Client: How does a binder grip a site where exposed hydrocarbon lies among charged and polar side chains? It has to cover the greasy part while compensating any polar group that it strips of water. My target is an EthD domain-containing protein from Lactobacillaceae, and my design is an 80-residue minibinder.

The target sequence is: MQVLLVPSIRLAKRVVGPTEDPAANQALFQRYAGRLQAQLGIGFQVHIDQSEGYDLLNATDYDTESCWVLSEAAFQTLTTDILAHHRIISLPDQAVVLKDTQLVLSQLKPTATP

The starting design is: SNPFGYTKKEARRILKKFVKELRKEVKSLNAKVFKRIMKKFGLTVEEVQSLVAAALEGDGGGEADEAKALLKIYSEELNQ

A model of the two together, with the target as the first chain:
Amino acid sequence: MQVLLVPSIRLAKRVVGPTEDPAANQALFQRYAGRLQAQLGIGFQVHIDQSEGYDLLNATDYDTESCWVLSEAAFQTLTTDILAHHRIISLPDQAVVLKDTQLVLSQLKPTATP
Amino acid sequence: SNPFGYTKKEARRILKKFVKELRKEVKSLNAKVFKRIMKKFGLTVEEVQSLVAAALEGDGGGEADEAKALLKIYSEELNQ
């Protein structure tokens, strides 16, 4: 399963993510990705989207082998059509900053006991 | 800037403890909770900014980057 972290979504002249700074968003998600990959283990491939959301917003085919992870601010920019065609996990912005992976783990590994 | 005279080592030590407390509250964290934890440490917004600046002198540093990001996220409410 591919787990695609989206640090920022480009909307015209601004980005939307945990902060307004795309470099900061990238750095935050790199640290998050490292922890998440270690905890998910075999069967999952954690990647960081480098397209500022272009790939998510313009994908016409859904991929059941992929899950997209966004901050809540970025999630709120998505249309119903995008939400209907992709598996998406929304994280509170502070969960990204503080590397709280439990929301992702609970959804991707629900049989893992708390 | 560092108007409170924190050393880099001291600032990193304080921020590590501060961020550890924030992480305990991550599920309910907002500006109000952040302020409460600042008061628990006896820190003003300006002091947290000073700690971040001192801790990041030269290289970035884990908890300092986290504190900086949270200050930015809650900036409007912290300035009231």
């Amino acid at each position: 399963m591919q787990v695609l972290l989206v640090p920022s979504i480009r909307l015209a002249k601004r980005v939307v993510g945990p902060t307004e700074d795309p470099a900061a968003n990238q750095a935050l998600f790199q640290r998050y990705a490292g922890r998440l990959q270690a905890q998910l283990g075999i069967g999952f491939q954690v990647h960081i989207d480098q397209s500022e959301g272009y790939d998510l917003l313009n994908a016409t085919d859904y991929d059941t082998e992929s899950c997209w992870v966004l901050s809540e601010a970025a999630f709120q920019t998505l249309t119903t059509d995008i939400l209907a065609h992709h598996r998406i996990i929304s994280l509170p912005d502070q969960a990204v900053v503080l590397k709280d992976t439990q929301l992702v783990l609970s959804q991707l590994k629900p049989t893992a006991t708390p | 800037s560092n108007p409170f005279g924190y050393t880099k080592k001291e600032a990193r030590r304080i921020l590590k403890k501060f961020v550890k407390e924030l992480r305990k509250e991550v599920k309910s964290l907002n500006a109000k909770v952040f302020k409460r934890i600042m008061k628990k440490f006896g820190l003003t917004v300006e002091e947290v900014q000073s700690l971040v600046a001192a801790a990041l002198e030269g290289d970035g540093g884990g908890e300092a980057d986290e504190a900086k990001a949270l200050l930015k996220i809650y900036s409007e409410e912290l300035n009231q």

Consultant: The structures and binding effects here all come from computation, not measurement. In the starting model, the binder's helices 1 and 4 and a loop residue meet a helical stretch of the target bearing Gln94, Val97 and Leu98. The target's charged Arg31, Lys99 and Asp100 lie nearby. Each mutant is compared with the working design, meaning the best so far.

Client: What does the binder substitution Glu66Arg do in helix 4?

Consultant: Predicted affinity falls. Glu66 rests against the target's Val97 and Leu98 and forms a salt bridge with its Lys99. The mutant cannot be placed reliably, but reversing the charge probably turns that attraction into repulsion.

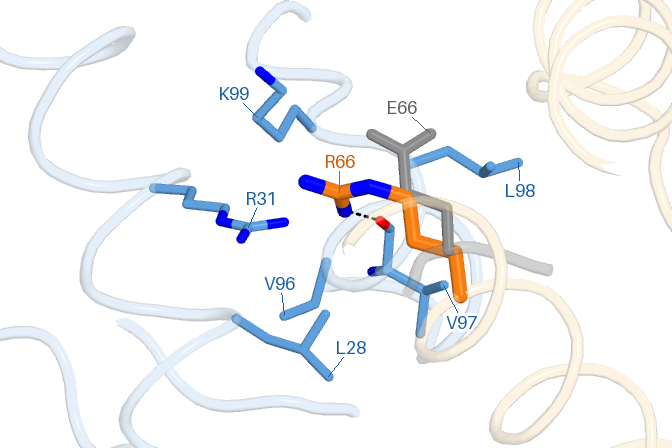
Binder Glu66Arg is shown with the old side chain gray, the new one orange, and target residues including Arg31, Val97, Leu98 and Lys99 blue. In every panel, a dashed line is a polar contact in that particular model; only those that persist from model to model count as bonds in the text.

Client: And Arg23Val in helix 1, together with Ile73Met in helix 4?

Consultant: The pair lowers predicted affinity. Arg23 hydrogen-bonds to the backbone of target Leu98, which a valine side chain cannot do, while Ile73 only grazes the target. The new binding arrangement is uncertain, and neither substitution can be blamed separately.

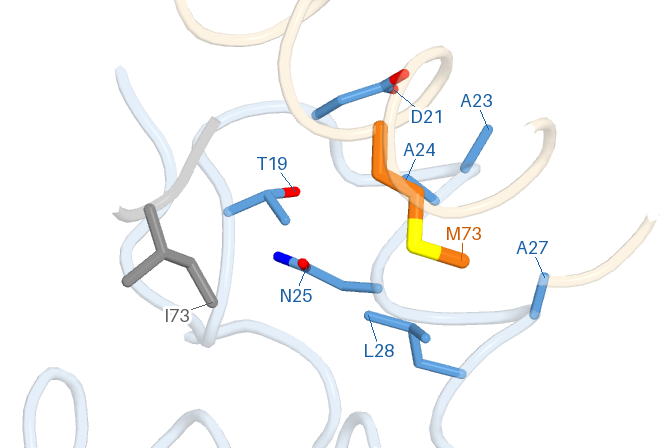
Ile73Met is overlaid on the earlier design's pose, near target Thr19, Asp21, Ala24 and Leu28.

Client: What about Leu22Pro in helix 1?

Consultant: Predicted affinity drops. Leu22 hardly reaches target Leu98, so there is little direct contact to lose. No dependable pose emerges, but proline lacks the backbone NH that a helix uses for hydrogen bonding, so it may distort helix 1.

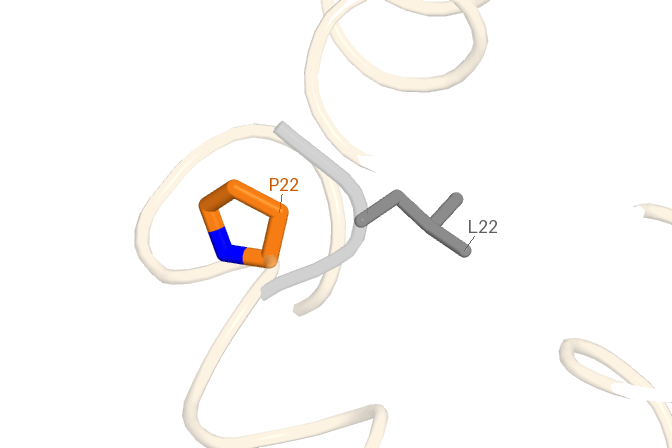
Leu22Pro is overlaid on the earlier design's pose, with no target residue close enough to draw.

Client: Does Lys27Phe, in the same helix, change anything?

Consultant: Predicted affinity stays about level. Lys27 only brushes target Gln94 and Asp100, so it may contribute little in this design. Where the phenylalanine would sit is unclear, and lysine stays.

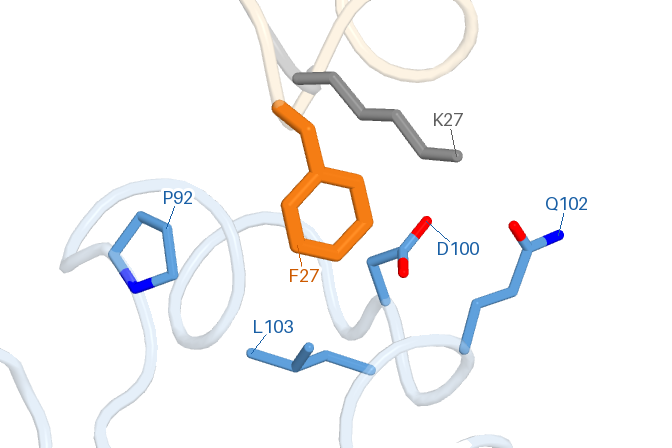
Lys27Phe appears with target Pro92, Asp100, Gln102 and Leu103.

Client: How does Val26Ile fare next door?

Consultant: It reduces predicted affinity. Val26 nestles against target Gln94, Leu98 and Asp100, and its backbone hydrogen-bonds to Gln94. Isoleucine adds just one carbon, which suggests a close fit with little spare room, although the mutant's geometry is too uncertain to show a clash.

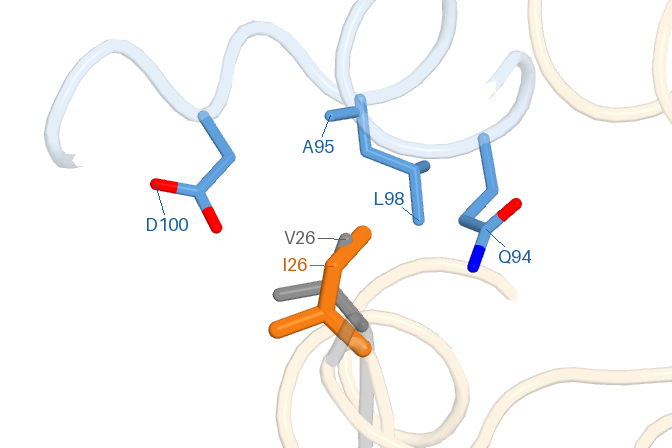
Val26Ile is shown among target Gln94, Ala95, Leu98 and Asp100.

Client: What happens with Leu29Asp, in the loop after helix 1?

Consultant: Predicted affinity goes down. Leu29 lies against target Gln94. Aspartate is shorter, charged and costly to remove from water, so it plausibly makes a poor packing partner. Its own contacts cannot be assigned with confidence.

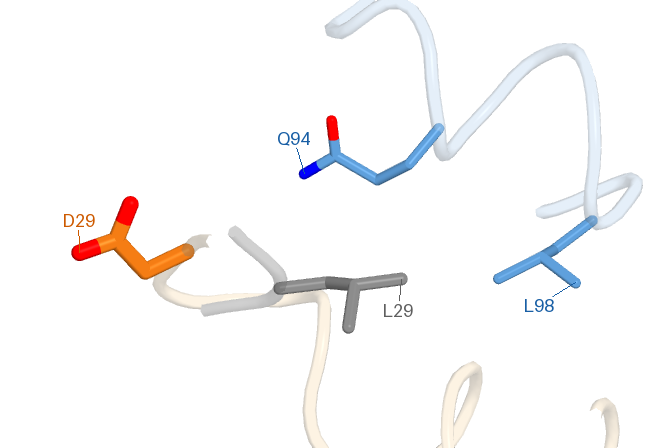
Leu29Asp is overlaid on the earlier design's pose beside target Gln94 and Leu98.

Client: Suppose Val26Met is combined with Asp65Tyr in helix 4?

Consultant: Predicted affinity falls, so the starting sequence remains the working design. A longer, flexible chain replaces the compact valine, and tyrosine removes the charge behind Asp65's salt bridge with target Arg31. Either could matter, and there is no trustworthy pose to distinguish them.

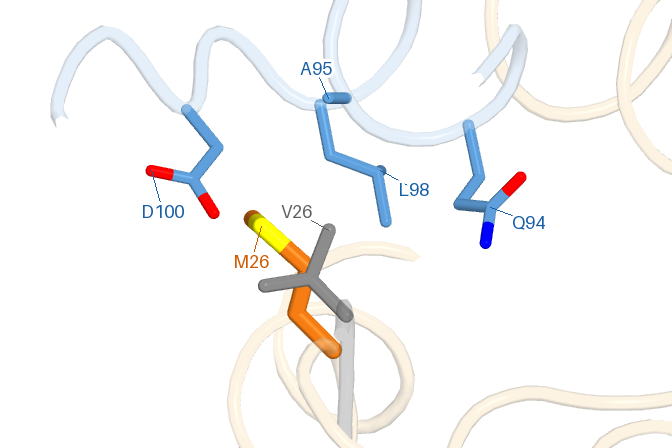
Val26Met appears with target Gln94, Ala95, Leu98 and Asp100.

Client: What does Gly62Glu do in helix 4?

Consultant: Predicted affinity rises sharply. Glycine makes no consistent target contact, whereas Glu62 leans on target Arg31 and forms a salt bridge with Lys99. An acid seems well suited to the space between these basic residues, and replacing glycine may also steady the helix. Elsewhere, binder Lys27 gains a salt bridge with target Asp100 and binder Ile73 settles against target Asp93, though binder Arg23 loses its hydrogen bond. This mutant becomes the working design.

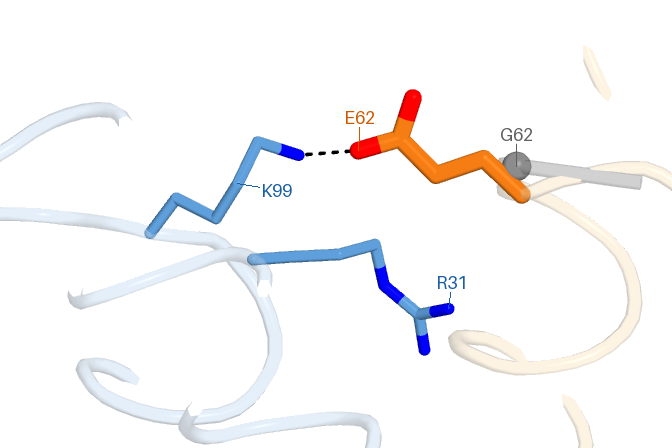
Gly62Glu is shown with target Arg31 and Lys99.

Client: And Lys72Glu, farther along that helix?

Consultant: It brings a large rise in predicted affinity. Lys72 has no lasting partner, but Glu72 meets a target loop, touching Thr19 and hydrogen-bonding to the backbone of Glu20. A carboxylate can accept a bond from a backbone NH, as lysine's side chain cannot, and this apparently outweighs the nearby negative charge of Glu20. Binder Arg23 also regains its bond to target Leu98. The working design now carries Glu62 and Glu72.

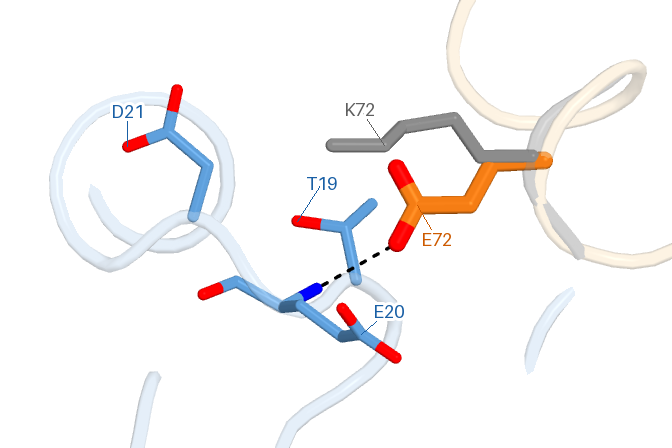
Lys72Glu appears beside target Thr19, Glu20 and Asp21.

Client: How does Arg23Gln compare with that?

Consultant: Predicted affinity is essentially unchanged. Glutamine gives up the hydrogen bond to the backbone of target Leu98 but packs against that residue, and it removes a positive charge near target Lys99. These effects may cancel. Arginine is retained.

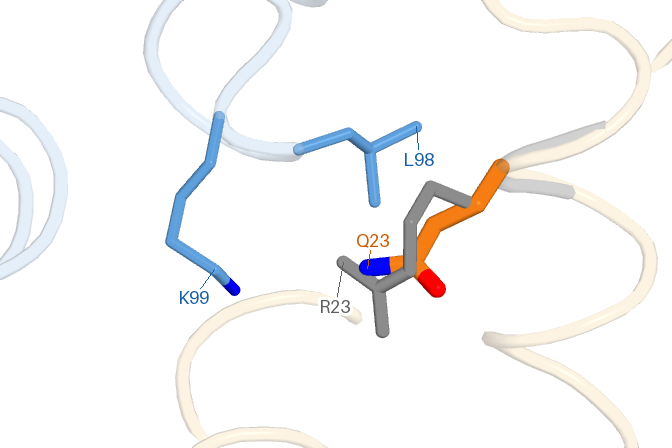
Arg23Gln is shown with target Leu98 and Lys99.

Client: What about Val26His?

Consultant: Predicted affinity falls steeply. The model cannot settle on a placement, but a larger, polar ring probably fits badly where valine meets target Gln94, Leu98 and Asp100.

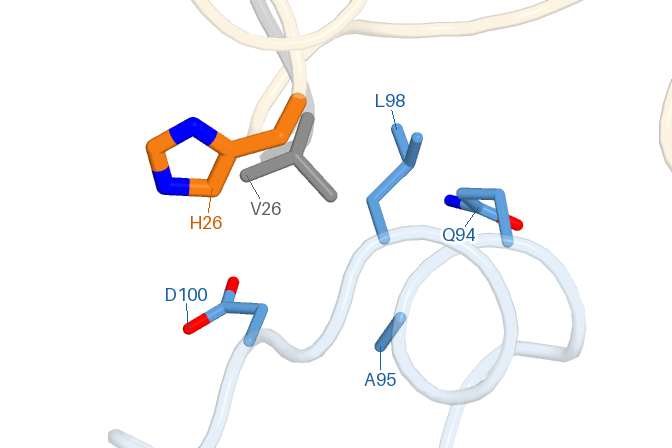
Val26His appears among target Gln94, Ala95, Leu98 and Asp100.

Client: And Leu29Ala with Glu66Lys?

Consultant: There is a large fall in predicted affinity. Alanine removes most of the side chain that touches target Gln94, and lysine puts a positive charge in place of the acid paired with target Lys99. Both are plausible causes, but their shares are unknown and the mutant's contacts are unresolved.

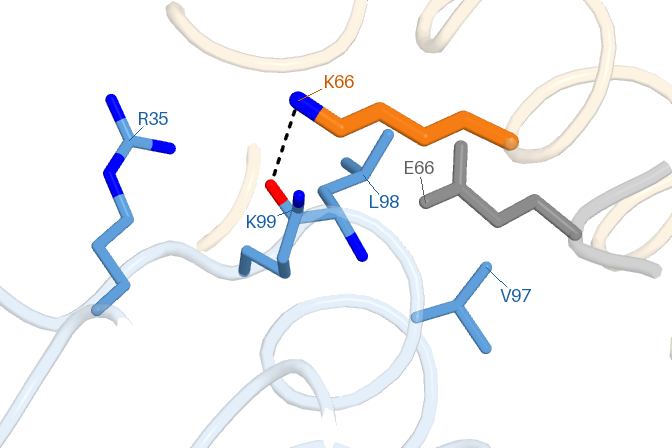
Glu66Lys is shown with target Arg35, Val97, Leu98 and Lys99.

Client: What comes of Val48Leu in helix 3?

Consultant: Predicted affinity holds about steady. Neither residue keeps contact with the target, so this modest hydrophobic swap seems tolerated away from the interface. It is not carried forward.

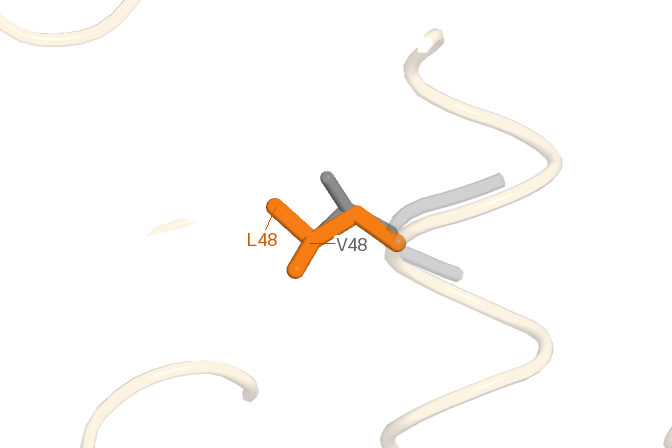
Val48Leu is shown with no target residue near enough to draw.

Client: How about Arg23Lys?

Consultant: That lowers predicted affinity. Like glutamine, lysine touches target Leu98 without bonding to its backbone, but it keeps a positive charge near target Lys99. A reasonable reading is that it pays arginine's electrostatic cost without the compensating hydrogen bond.

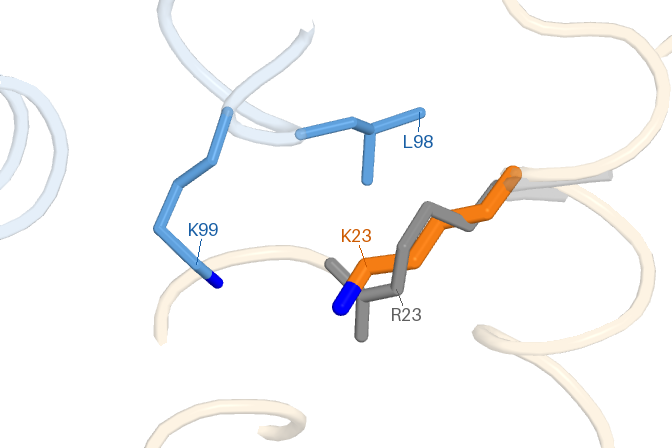
Arg23Lys appears beside target Leu98 and Lys99.

Client: What if Leu22Met and Leu29His come together?

Consultant: Predicted affinity drops a long way. Position 22 still only skims target Leu98. His29 contacts that leucine and makes a backbone hydrogen bond to target Gln94, but binder Val26 loses both its packing and its bond with Gln94, and binder Arg23 loses its bond to Leu98. Histidine may be displacing its neighbours, though an effect of the methionine cannot be excluded.

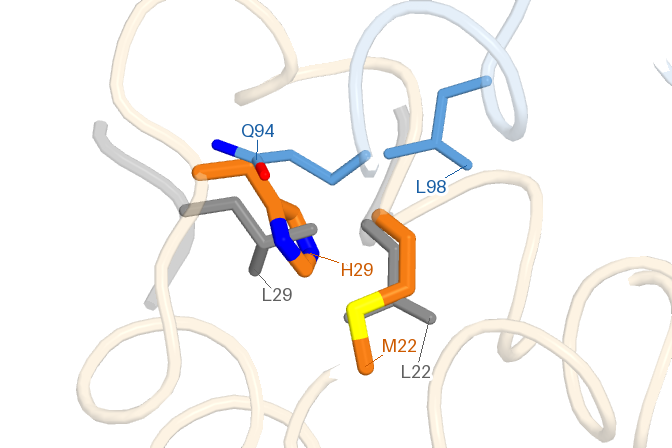
Leu29His and Leu22Met are shown with target Gln94 and Leu98.

Client: What does Val26Ser do?

Consultant: It cuts predicted affinity heavily. Serine keeps the backbone bond to target Gln94 and adds a hydrogen bond to Asp100, but no longer packs against Gln94. Binder Lys27 loses its salt bridge, and binder Arg23 trades its bond to target Leu98 for simple packing. With larger residues also faring poorly, the position seems to need both valine's size and its nonpolar surface.

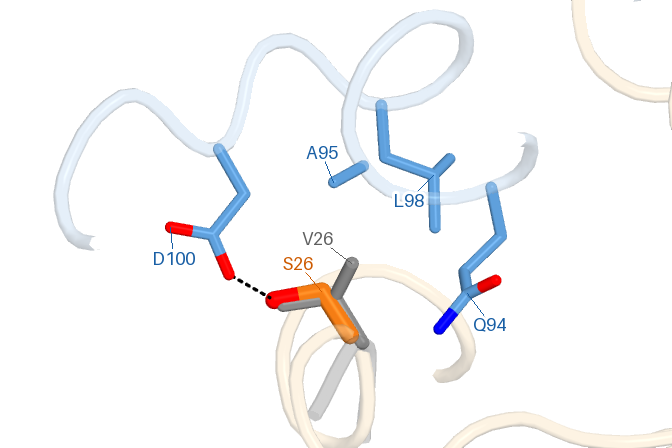
Val26Ser appears with target Gln94, Ala95, Leu98 and Asp100.

Client: And Arg23Gln paired with Lys27His?

Consultant: Predicted affinity scarcely moves. Here Gln23 both touches target Leu98 and bonds to its backbone. His27 replaces the salt bridge to target Asp100 with a hydrogen bond and reaches Gln102, while binder Val26 loses its bond to target Gln94. Gains and losses appear to balance, and the working design stands.

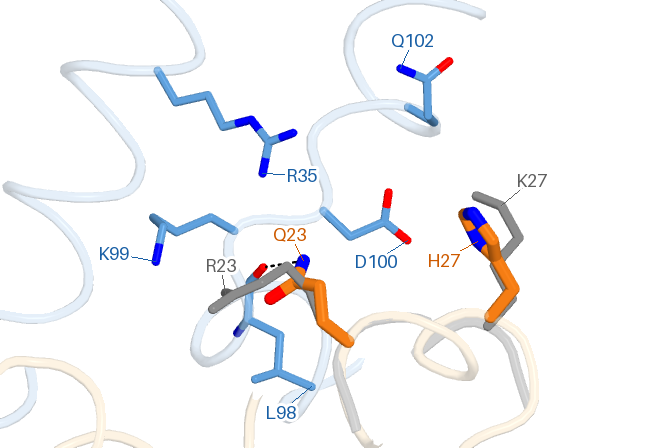
Arg23Gln and Lys27His are shown with target Arg35, Leu98, Lys99, Asp100 and Gln102.

Client: What about Lys27Arg with Gly60Pro, in the loop before helix 4?

Consultant: Predicted affinity rises. Arg27 keeps the salt bridge with target Asp100 and adds packing against Asp100 and Gln102, as suits its broad guanidinium group. Position 60 has no stable target contact either way, though proline might stiffen the loop. The credit cannot be divided, and both substitutions enter the working design.

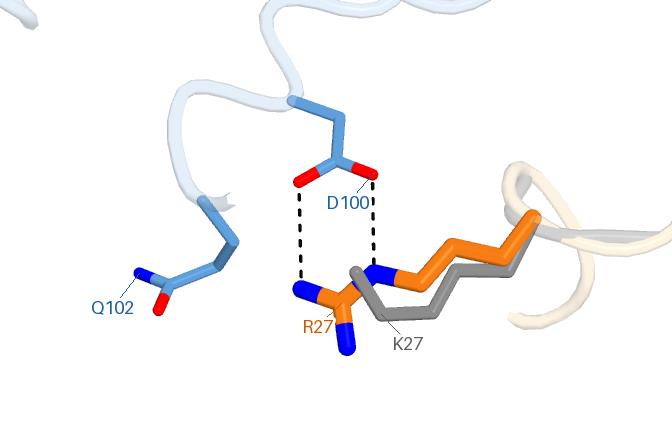
Lys27Arg appears beside target Asp100 and Gln102.

Client: How does Asp65Tyr fare by itself?

Consultant: Predicted affinity falls sharply. Asp65 both packs against target Arg31 and forms a salt bridge with it, whereas tyrosine makes only glancing contact. Binder Glu62 also loses its packing there, which suggests that the two acids support one shared arrangement around Arg31.

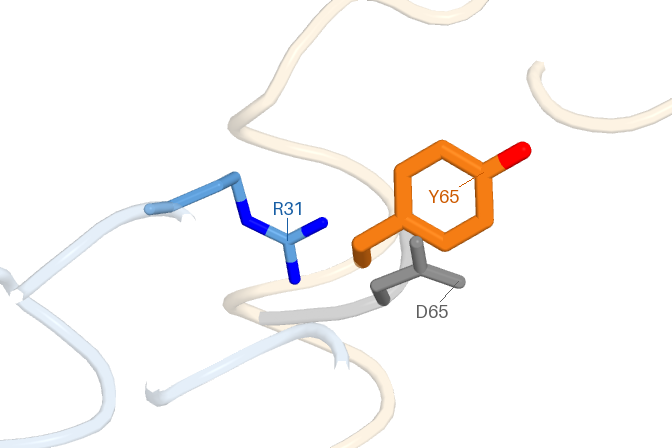
Asp65Tyr is shown with target Arg31.

Client: Which design is best overall?

Consultant: The one carrying Lys27Arg, Gly60Pro, Gly62Glu and Lys72Glu. Its predicted affinity is far above that of the start, and its interface is modelled with confidence.

Its sequence is: SNPFGYTKKEARRILKKFVKELRKEVRSLNAKVFKRIMKKFGLTVEEVQSLVAAALEGDPGEEADEAKALLEIYSEELNQ

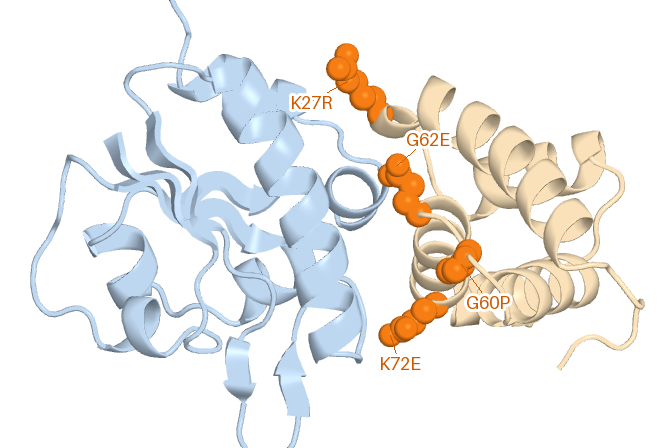
The whole final complex has the target in pale blue and the binder in pale orange, with side chains that differ from the start as orange spheres.

Client: So what does this target want from a binder?

Consultant: The predictions favor a closely fitted nonpolar centre with well-placed charges around it. In the centre, binder Val26, Leu29, Ala69 and Leu70 cover the target's Gln94, Val97 and Leu98, with Ile73 against target Asp93. Valine is preferred over every alternative tried at 26, and leucine likewise at 29. The case for Ala69 and Leu70 rests on modelled contacts alone.

Around that centre, they favor acids at binder positions 62, 65 and 66, facing target Arg31 and Lys99, and glutamate at 72 to reach the backbone of target Glu20. Arginine at binder position 27 suits target Asp100 and Gln102, though its gain is seen only alongside Pro60. Position 23 accepts arginine or glutamine.

They argue against a positive charge at 66, tyrosine at 65, lysine at 23, proline at 22 within helix 1, aspartate at 29, and larger or polar residues at 26. An extra hydrogen bond is not expected to improve affinity here if it comes at the expense of the central packing.